# Mutating a minibinder against a phospholipase D-like protein

The surface covered by this binder, on a phospholipase D-like domain-containing protein from Bacteroidales, consisted of strands bearing hydrophobic side chains, a neighbouring helix rich in glutamate, and loops around the rim. The 71-residue minibinder lay across it using its second and third helices.

Target sequence: MYKRRLKGYASVGYKIQQSDSKDLFGVGQSAIFTGKNYQDSFFADLLNASKSIIISATKLWFAKRVPILELLAELSARGVEVIVFTRQLSDKDKMLLSGVQVNVKEKLSLHASIIDKSVVWYGSVNYLGYNAEDNHTMRIMESSIAEEVIEILYE

Starting binder sequence: QKKKKKKKSRSKENEERFERFLRRFRESGTSEDELSHEFFEFLLELIARNLSREEFAKFFRQFLRFIRRRR

Co-folded model of the target and the binder:
């Protein structure tokens, strides 16, 4: 039974975050998501950001991804520091990310997002691109872990 | 007393499982993307065993330090 639930856990990460169960994380603020079910929780974290957002996405893909670009621009305009790490930055994507600081690191391998230096998303999900169902991400609210991920990004 | 012993044994078992996970990949050429996927699967397996938030945070922190040392 539990092995079948593990393999069918496409939406469990979102459910764990909202459930009364504390068996996994004790406070319900940490969860595990797939590349298809992370989005509502991720956007909620972005909407609640008050200080900073750092997104590491090795590849940018903004075809028809207007909602996240608009949100990042709005947050930046409100004084939230928005920083993106990526491997390459085309002139087109530079214009789309107006108001966002972009750090280009050609050997960037980390997929992560850090909100307010306290919430960490980490995994194989591309937060600014395209994702398959078998991509994954973890969410944890731990400032010490946020600090470690930030250090890795700026190395 | 019986519950205490079982809980302590489970925590020691989780530590041993994580150490085996790290040993499996310590000398490998596994990419960071593959390592994060394997760590994701490892955590899912432990969630079914009632992984505590403290254990999750500890293993996540140790995993980040592990990938950092490989760089």
């Amino acid at each position: 039974m539990y092995k079948r639930r593990l393999k069918g856990y496409a939406s469990v990460g979102y459910k764990i975050q909202q459930s009364d169960s504390k068996d996994l994380f004790g406070v319900g603020q940490s969860a595990i998501f797939t590349g298809k079910n992370y989005q509502d929780s991720f956007f909620a974290d972005l909407l609640n950001a008050s200080k900073s957002i750092i997104i590491s996405a090795t590849k940018l893909w903004f075809a028809k991804r207007v909602p996240i670009l608009e949100l990042l621009a709005e947050l930046s305009a409100r004084g939230v520091e928005v920083i993106v790490f990526t491997r390459q930055l085309s002139d087109k994507d530079k214009m789309l990310l107006s108001g966002v600081q972009v750090n280009v690191k050609e050997k960037l391998s980390l997929h992560a997002s850090i909100i307010d230096k306290s919430v960490v998303w980490y995994g194989s999900v591309n937060y600014l691109g395209y994702n398959a169902e078998d991509n994954h991400t973890m969410r944890i609210m731990e400032s010490s872990i946020a600090e470690e991920v930030i250090e890795i990004l700026y190395e | 007393q019986k519950k205490k012993k079982k809980k302590k044994s489970r925590s020691k078992e989780n530590e041993e499982r994580f150490e085996r996970f790290l040993r499996r990949f310590r000398e490998s050429g596994t990419s960071e993307d593959e390592l994060s996927h394997e760590f994701f699967e490892f955590l899912l397996e432990l969630i079914a065993r009632n992984l505590s938030r403290e254990e999750f945070a500890k293993f996540f922190r140790q995993f980040l330090r592990f990938i950092r040392r490989r760089r």

None of these binders was made or assayed, so all structures and outcomes are computed predictions. Each mutant was built on the running best, initially the starting design, and compared with it. Only improvements were carried forward.

1. F56->M, in helix 3, was predicted to be tolerated. The phenylalanine had rested against target F25, S30, M138 and I140, whereas the methionine reached target Y14 and I32. A flexible nonpolar chain apparently found enough alternative packing to replace the ring. With no net gain, the starting design remained the running best.

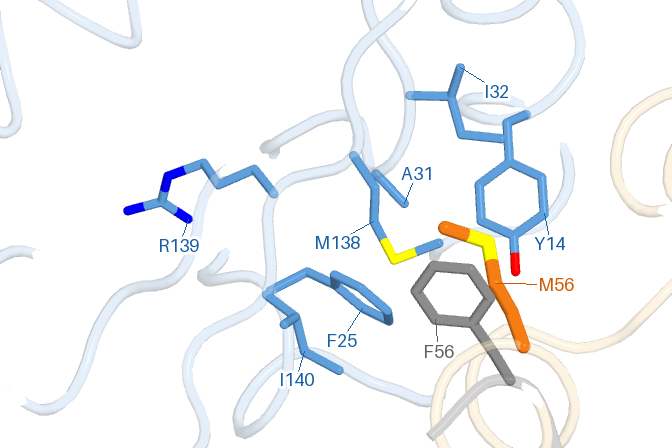
F56->M is shown with the old side chain in gray, the new one in orange and target residues, including Y14, F25, I32, M138 and I140, in blue. Throughout, dashed lines are the polar contacts of just the one model drawn; a bond that most other predictions lack is treated as absent in the text.

2. L43->G, in helix 2, was expected to hurt. The leucine had only grazed target I32 and M138, and glycine made no lasting contact. Binder D33 also lost its hydrogen bond to target H111. Because glycine is a poor helix former, the cost may have come more from loosening the helix than from lost packing.

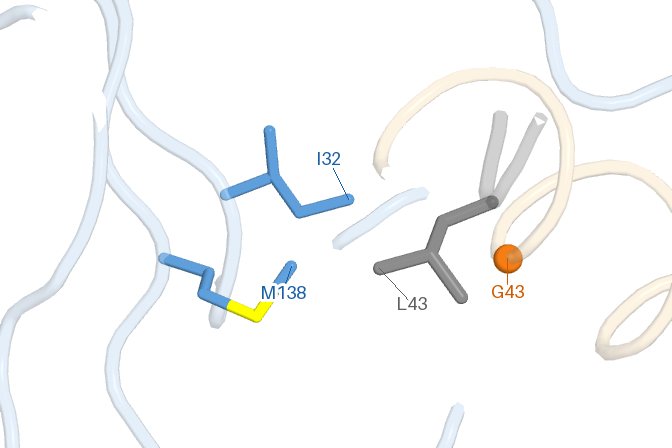
L43->G is shown beside target I32 and M138.

3. F63->M and L64->R, together in helix 3, were predicted to be damaging. Methionine gave up the ring's contact with target Y122. Arginine formed salt bridges with target E148 and E151 and still touched target I152, but lost the leucine's contacts with target Y122 and V149. The binder also moved on the surface. The new charge pairs seemingly could not repay the lost packing, though neither mutation could be blamed alone.

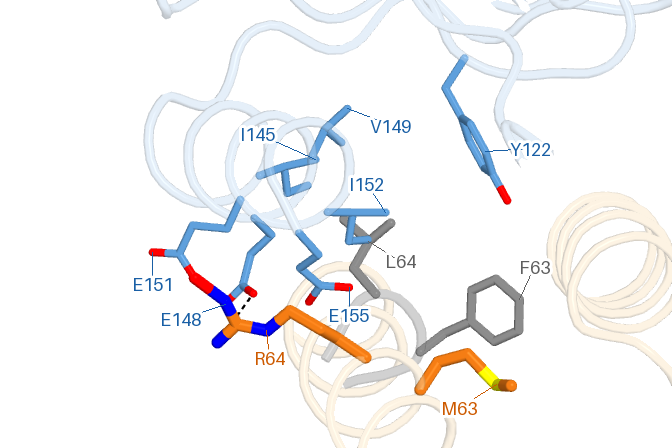
F63->M and L64->R are shown with target Y122, E148, V149, E151 and I152.

4. R65->E, in helix 3, was expected to reduce affinity. The arginine had formed a salt bridge with target E148, while glutamate found no partner. Hydrogen bonds from binder R53 and R61 disappeared too. A negative charge facing an acidic helix was the likely problem.

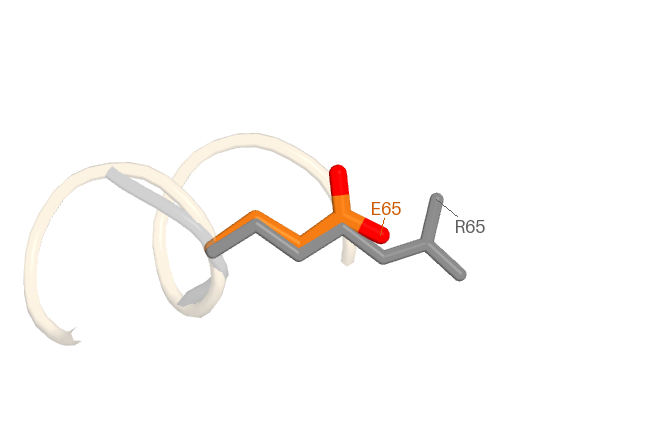
R65->E is shown with the old binder laid onto the new pose and no target residue near enough to draw.

5. A57->W, in helix 3, was predicted to be damaging. Alanine had sat against target E142, and tryptophan spread over target F25, I140 and I145. However, binder F56 lost contact with target I140, and binder R53 lost its hydrogen bond to the backbone of target M141. The large ring probably gained its contacts by crowding its neighbours.

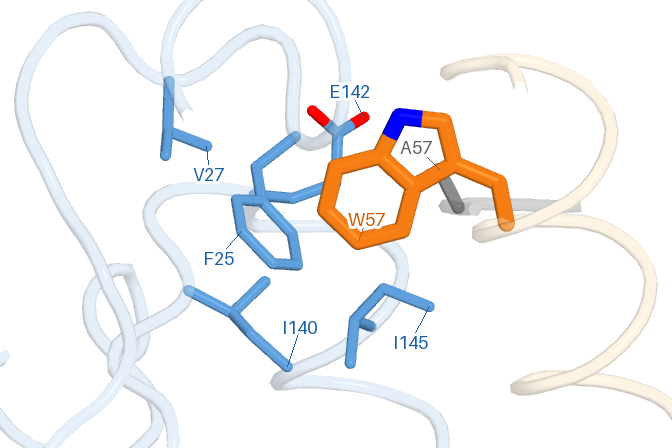
A57->W is shown among target F25, V27, I140, E142 and I145.

6. Little change in affinity was expected from F56->I. The shorter, branched side chain only brushed target M138 and I140, where the ring had been well seated. Salt bridges appeared from binder R61 to target E148 and from binder R71 to target E155, perhaps in compensation. As with methionine, an aromatic ring seemed dispensable here, but the mutation was not kept.

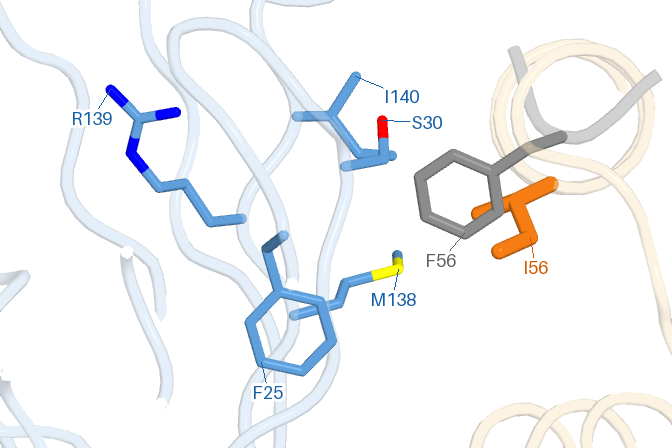
F56->I is shown with target F25, S30, M138 and I140.

7. E32->R, in helix 2, was expected to hurt. Arginine touched and hydrogen-bonded to target S109 just as glutamate had, so its own contacts did not explain the result. Next door, binder D33 lost its hydrogen bond to target H111, which suggested an indirect cost of reversing the charge.

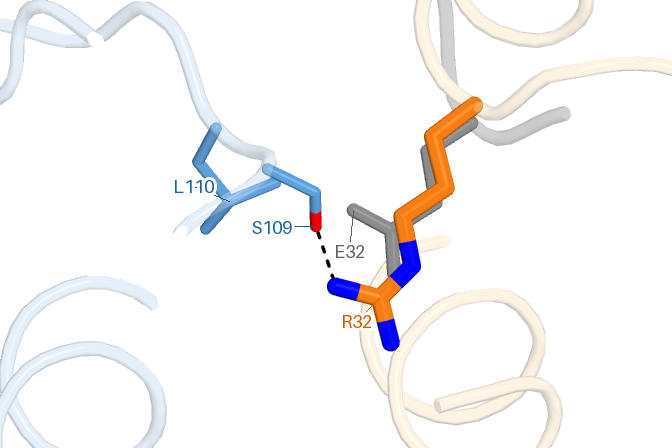
E32->R is shown next to target S109 and L110.

8. D33->E and I47->S, both in helix 2, were predicted to be advantageous. Glutamate dropped the aspartate's hydrogen bond to target H111 without finding a stable replacement. Serine lay against target I16, whereas isoleucine had touched target L24 and I32. These contacts did not account for the gain, and neither mutation was tried alone. Both were carried forward in the new running best.

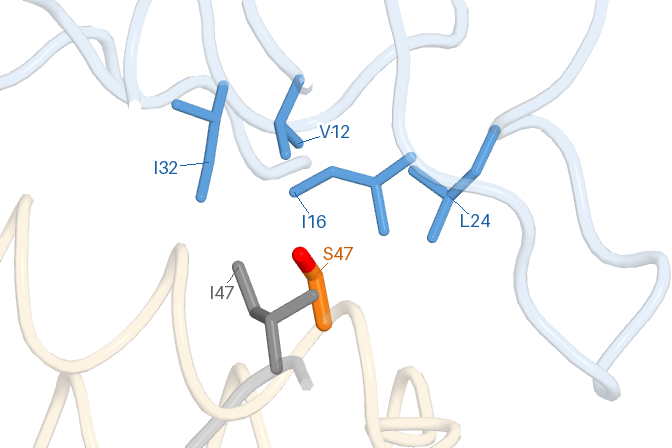
I47->S is shown with target V12, I16, L24 and I32.

9. L64->H with R65->H was predicted to be severely damaging. In the running best, the leucine had nestled among target Y122, E148, V149 and I152, and histidine kept only the last of these. Binder position 65 lost an already faint contact with target E148, and the binder settled into a different position. As in mutant 3, a polar residue at position 64 probably suited the hydrophobic patch poorly, although it again came paired with another mutation.

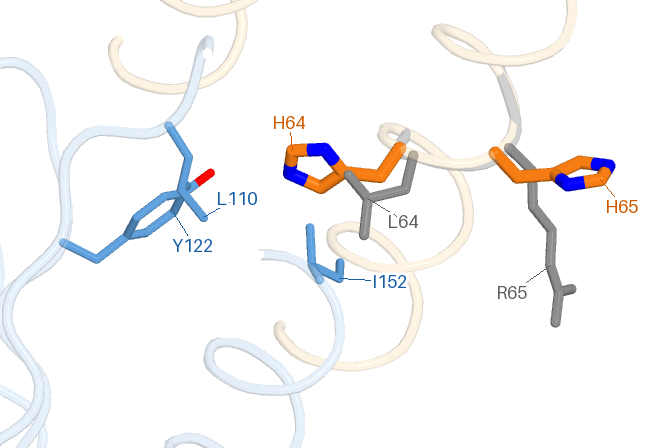
L64->H and R65->H are shown with target L110, Y122 and I152, the old binder laid onto the new pose.

10. Reduced affinity was expected for E32->Y. Tyrosine exchanged the glutamate's hydrogen bond to target S109 for one to target Y122, and also leaned on target S109 and L110. Farther away, binder R61 lost its salt bridge to target E142. Covering more surface was not enough, possibly because this position preferred a negative charge.

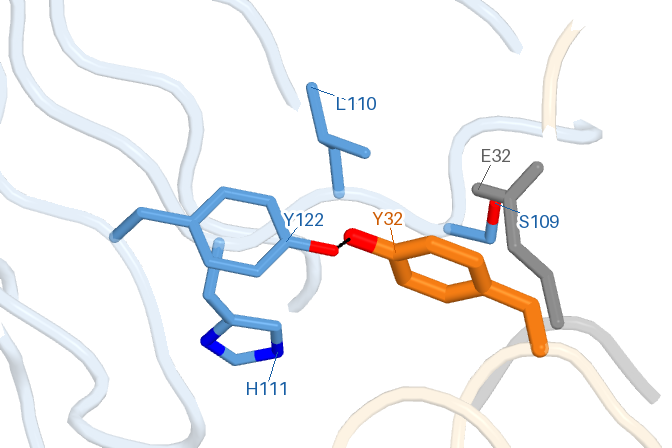
E32->Y is shown with target S109, L110, H111 and Y122.

11. R53->S and F56->M, in helix 3, were predicted to be tolerated together. Serine hydrogen-bonded to the backbone of target S30, replacing the arginine's bond to the target M141 backbone and its salt bridge with target E142. Methionine touched target S30, I32 and M138, where the ring had touched target A31, M138 and I140. The binder repositioned, and new polar contacts, including binder E41 to target H136, may have balanced the losses. The running best was unchanged.

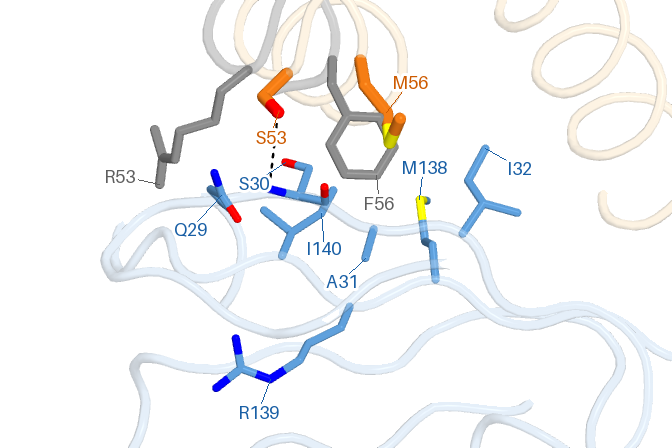
R53->S and F56->M are shown with target S30, A31, I32, M138 and I140.

12. E32->A with E45->V, both in helix 2, was expected to hurt. Alanine could not keep the side-chain hydrogen bond to target S109, and valine lost a marginal contact with target R4. Their effects could not be separated, but the result agreed with mutants 7 and 10 in suggesting that glutamate suited binder position 32.

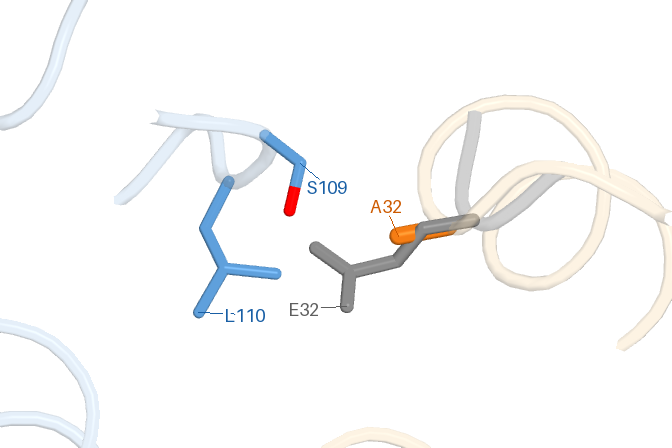
E32->A is shown beside target S109 and L110.

13. R68->K, in helix 3, was predicted to be tolerated, with no gain to carry forward. Lysine kept the salt bridges to target E148 and E151 and the contact with target I152, losing the bridge to target E155. A positive charge on a long aliphatic stem appeared sufficient for this acidic patch.

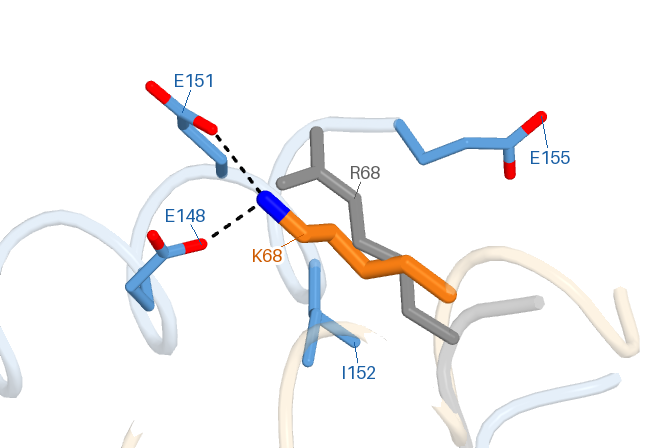
R68->K is shown facing target E148, E151, I152 and E155.

14. L51->W, in a loop, and F60->L, in helix 3, were together expected to reduce affinity. Neither residue at binder position 51 engaged the target consistently. At position 60, leucine still met target Y122 and I145 but traded target I140 for M138. It may have filled this hydrophobic centre less well than phenylalanine, although an effect of the loop tryptophan could not be excluded.

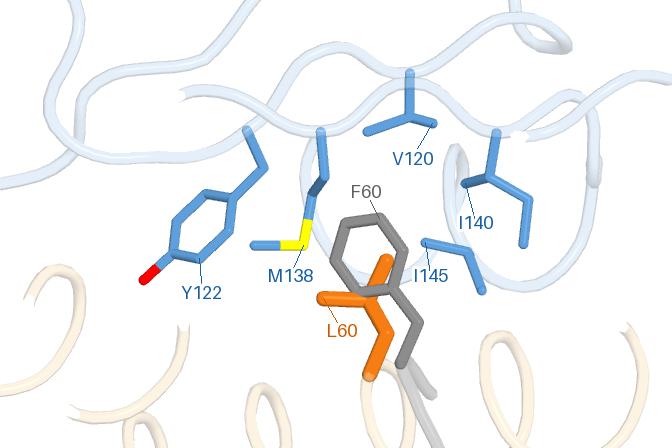
F60->L is shown among target V120, Y122, M138, I140 and I145.

15. A57->Q was predicted to be damaging. Alanine had only skimmed target I140 and I145 in the running best, while glutamine pressed against target E142 and I145. Further along the helix, binder L64 and R68 lost their contacts with target E148. Since tryptophan had also fared poorly, a small side chain here probably allowed helix 3 to sit properly.

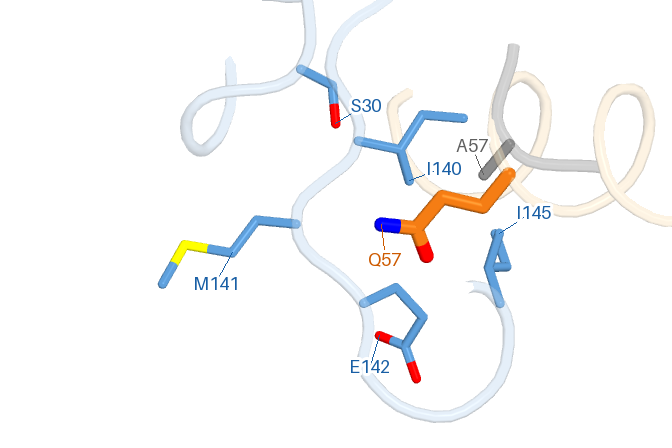
A57->Q is shown with target I140, M141, E142 and I145.

16. The combination of R53->G and R68->F was expected to hurt. Glycine lost the links to the target M141 backbone and target E142. Phenylalanine stayed against target I152 but could not form salt bridges with target E148, E151 or E155. Removing positive charges from an acidic surface was a plausible cause, as was placing glycine in a helix, and this mutant could not distinguish them.

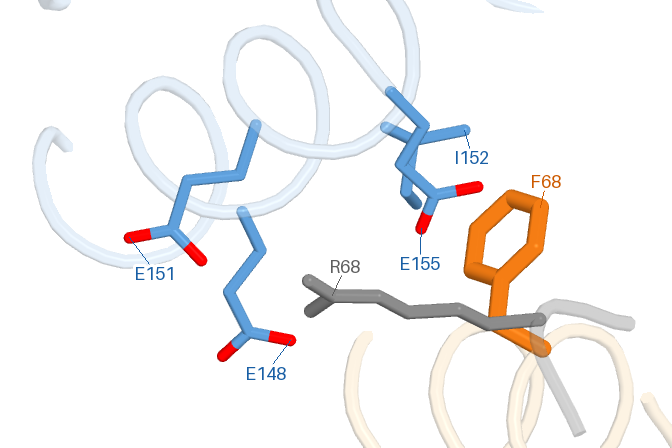
R68->F is shown with target E148, E151, I152 and E155.

17. F39->W, in helix 2, with R68->K was expected to leave affinity about the same. Tryptophan rested on target Y122, whereas phenylalanine had rested on target M138. Lysine kept target I152 as a neighbour and paired with target E151 and E155, this time losing target E148. Both mutations preserved the side chain's character, which may explain the tolerance, and neither was retained.

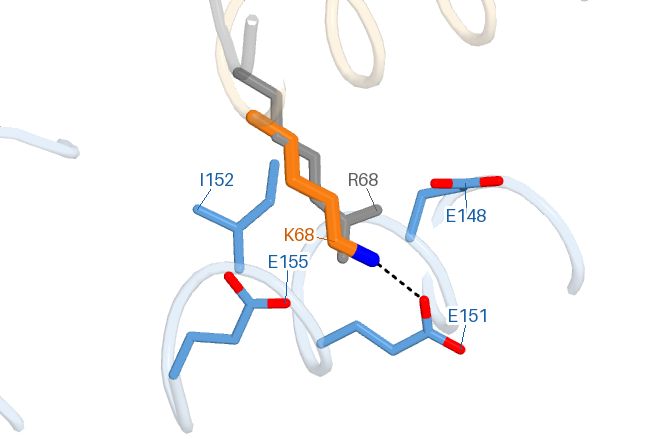
R68->K is shown alongside target E148, E151, I152 and E155.

18. F40->M, in helix 2, was expected to enhance affinity greatly. Phenylalanine had touched target Y9, I32 and H136, while methionine lay along the strands against target G123, H136, T137 and M138. Binder E33 gained a hydrogen bond to target T58, a salt bridge with target R87 and contact with target S109, although binder L64 and R68 let go of target E148. The slimmer, flexible side chain probably let helix 2 settle more snugly. This mutant became the running best.

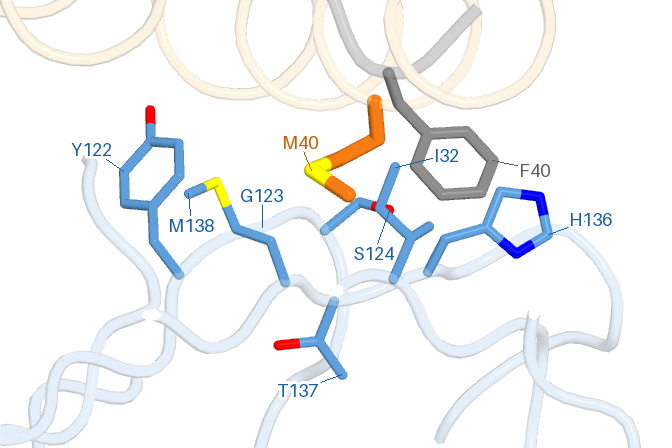
F40->M is shown with target I32, G123, H136, T137 and M138.

The best design overall was mutant 18, which carried D33->E, F40->M and I47->S. It was predicted to bind far better than the starting design, and its interface was modelled with confidence.

Final binder sequence: QKKKKKKKSRSKENEERFERFLRRFRESGTSEEELSHEFMEFLLELSARNLSREEFAKFFRQFLRFIRRRR

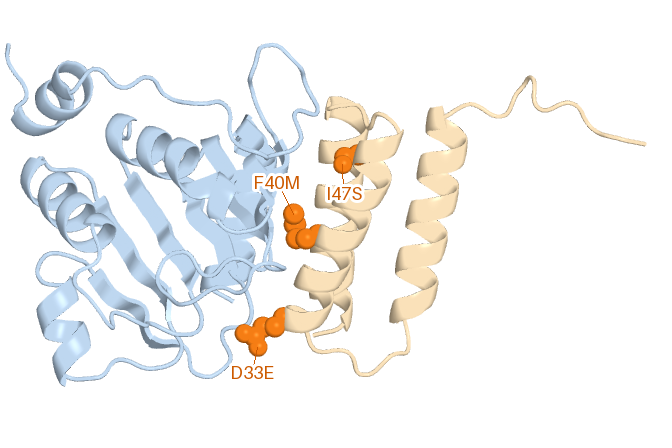
The whole final complex is shown with the target in pale blue, the binder in pale orange and the side chains that differ from the start as orange spheres.

At the centre of this target, the predictions favored hydrophobic side chains chosen for fit rather than size. The clearest case was methionine at binder position 40, over target G123 and H136 to M138. Binder L44, F56, F60, F63 and L64 completed the nonpolar face. Position 56 accepted methionine or isoleucine, while the support for keeping F60, F63 and L64 came from paired mutations.

Around that centre, the predictions favored complementary polar groups. Binder E32 and E33 met the loops bearing target S109, T58 and R87, and binder S36, H37 and E41 added hydrogen bonds. Helix 3 answered the target's glutamates with arginines at positions 53, 61, 65 and 68, though lysine served at 68 and serine was tolerated at 53 alongside F56->M. The changes to avoid in the binder, according to the predictions, were replacing E32, putting glycine at 43, enlarging A57, placing a negative charge at 65 and, less certainly, making 64 polar or removing the charge at 68.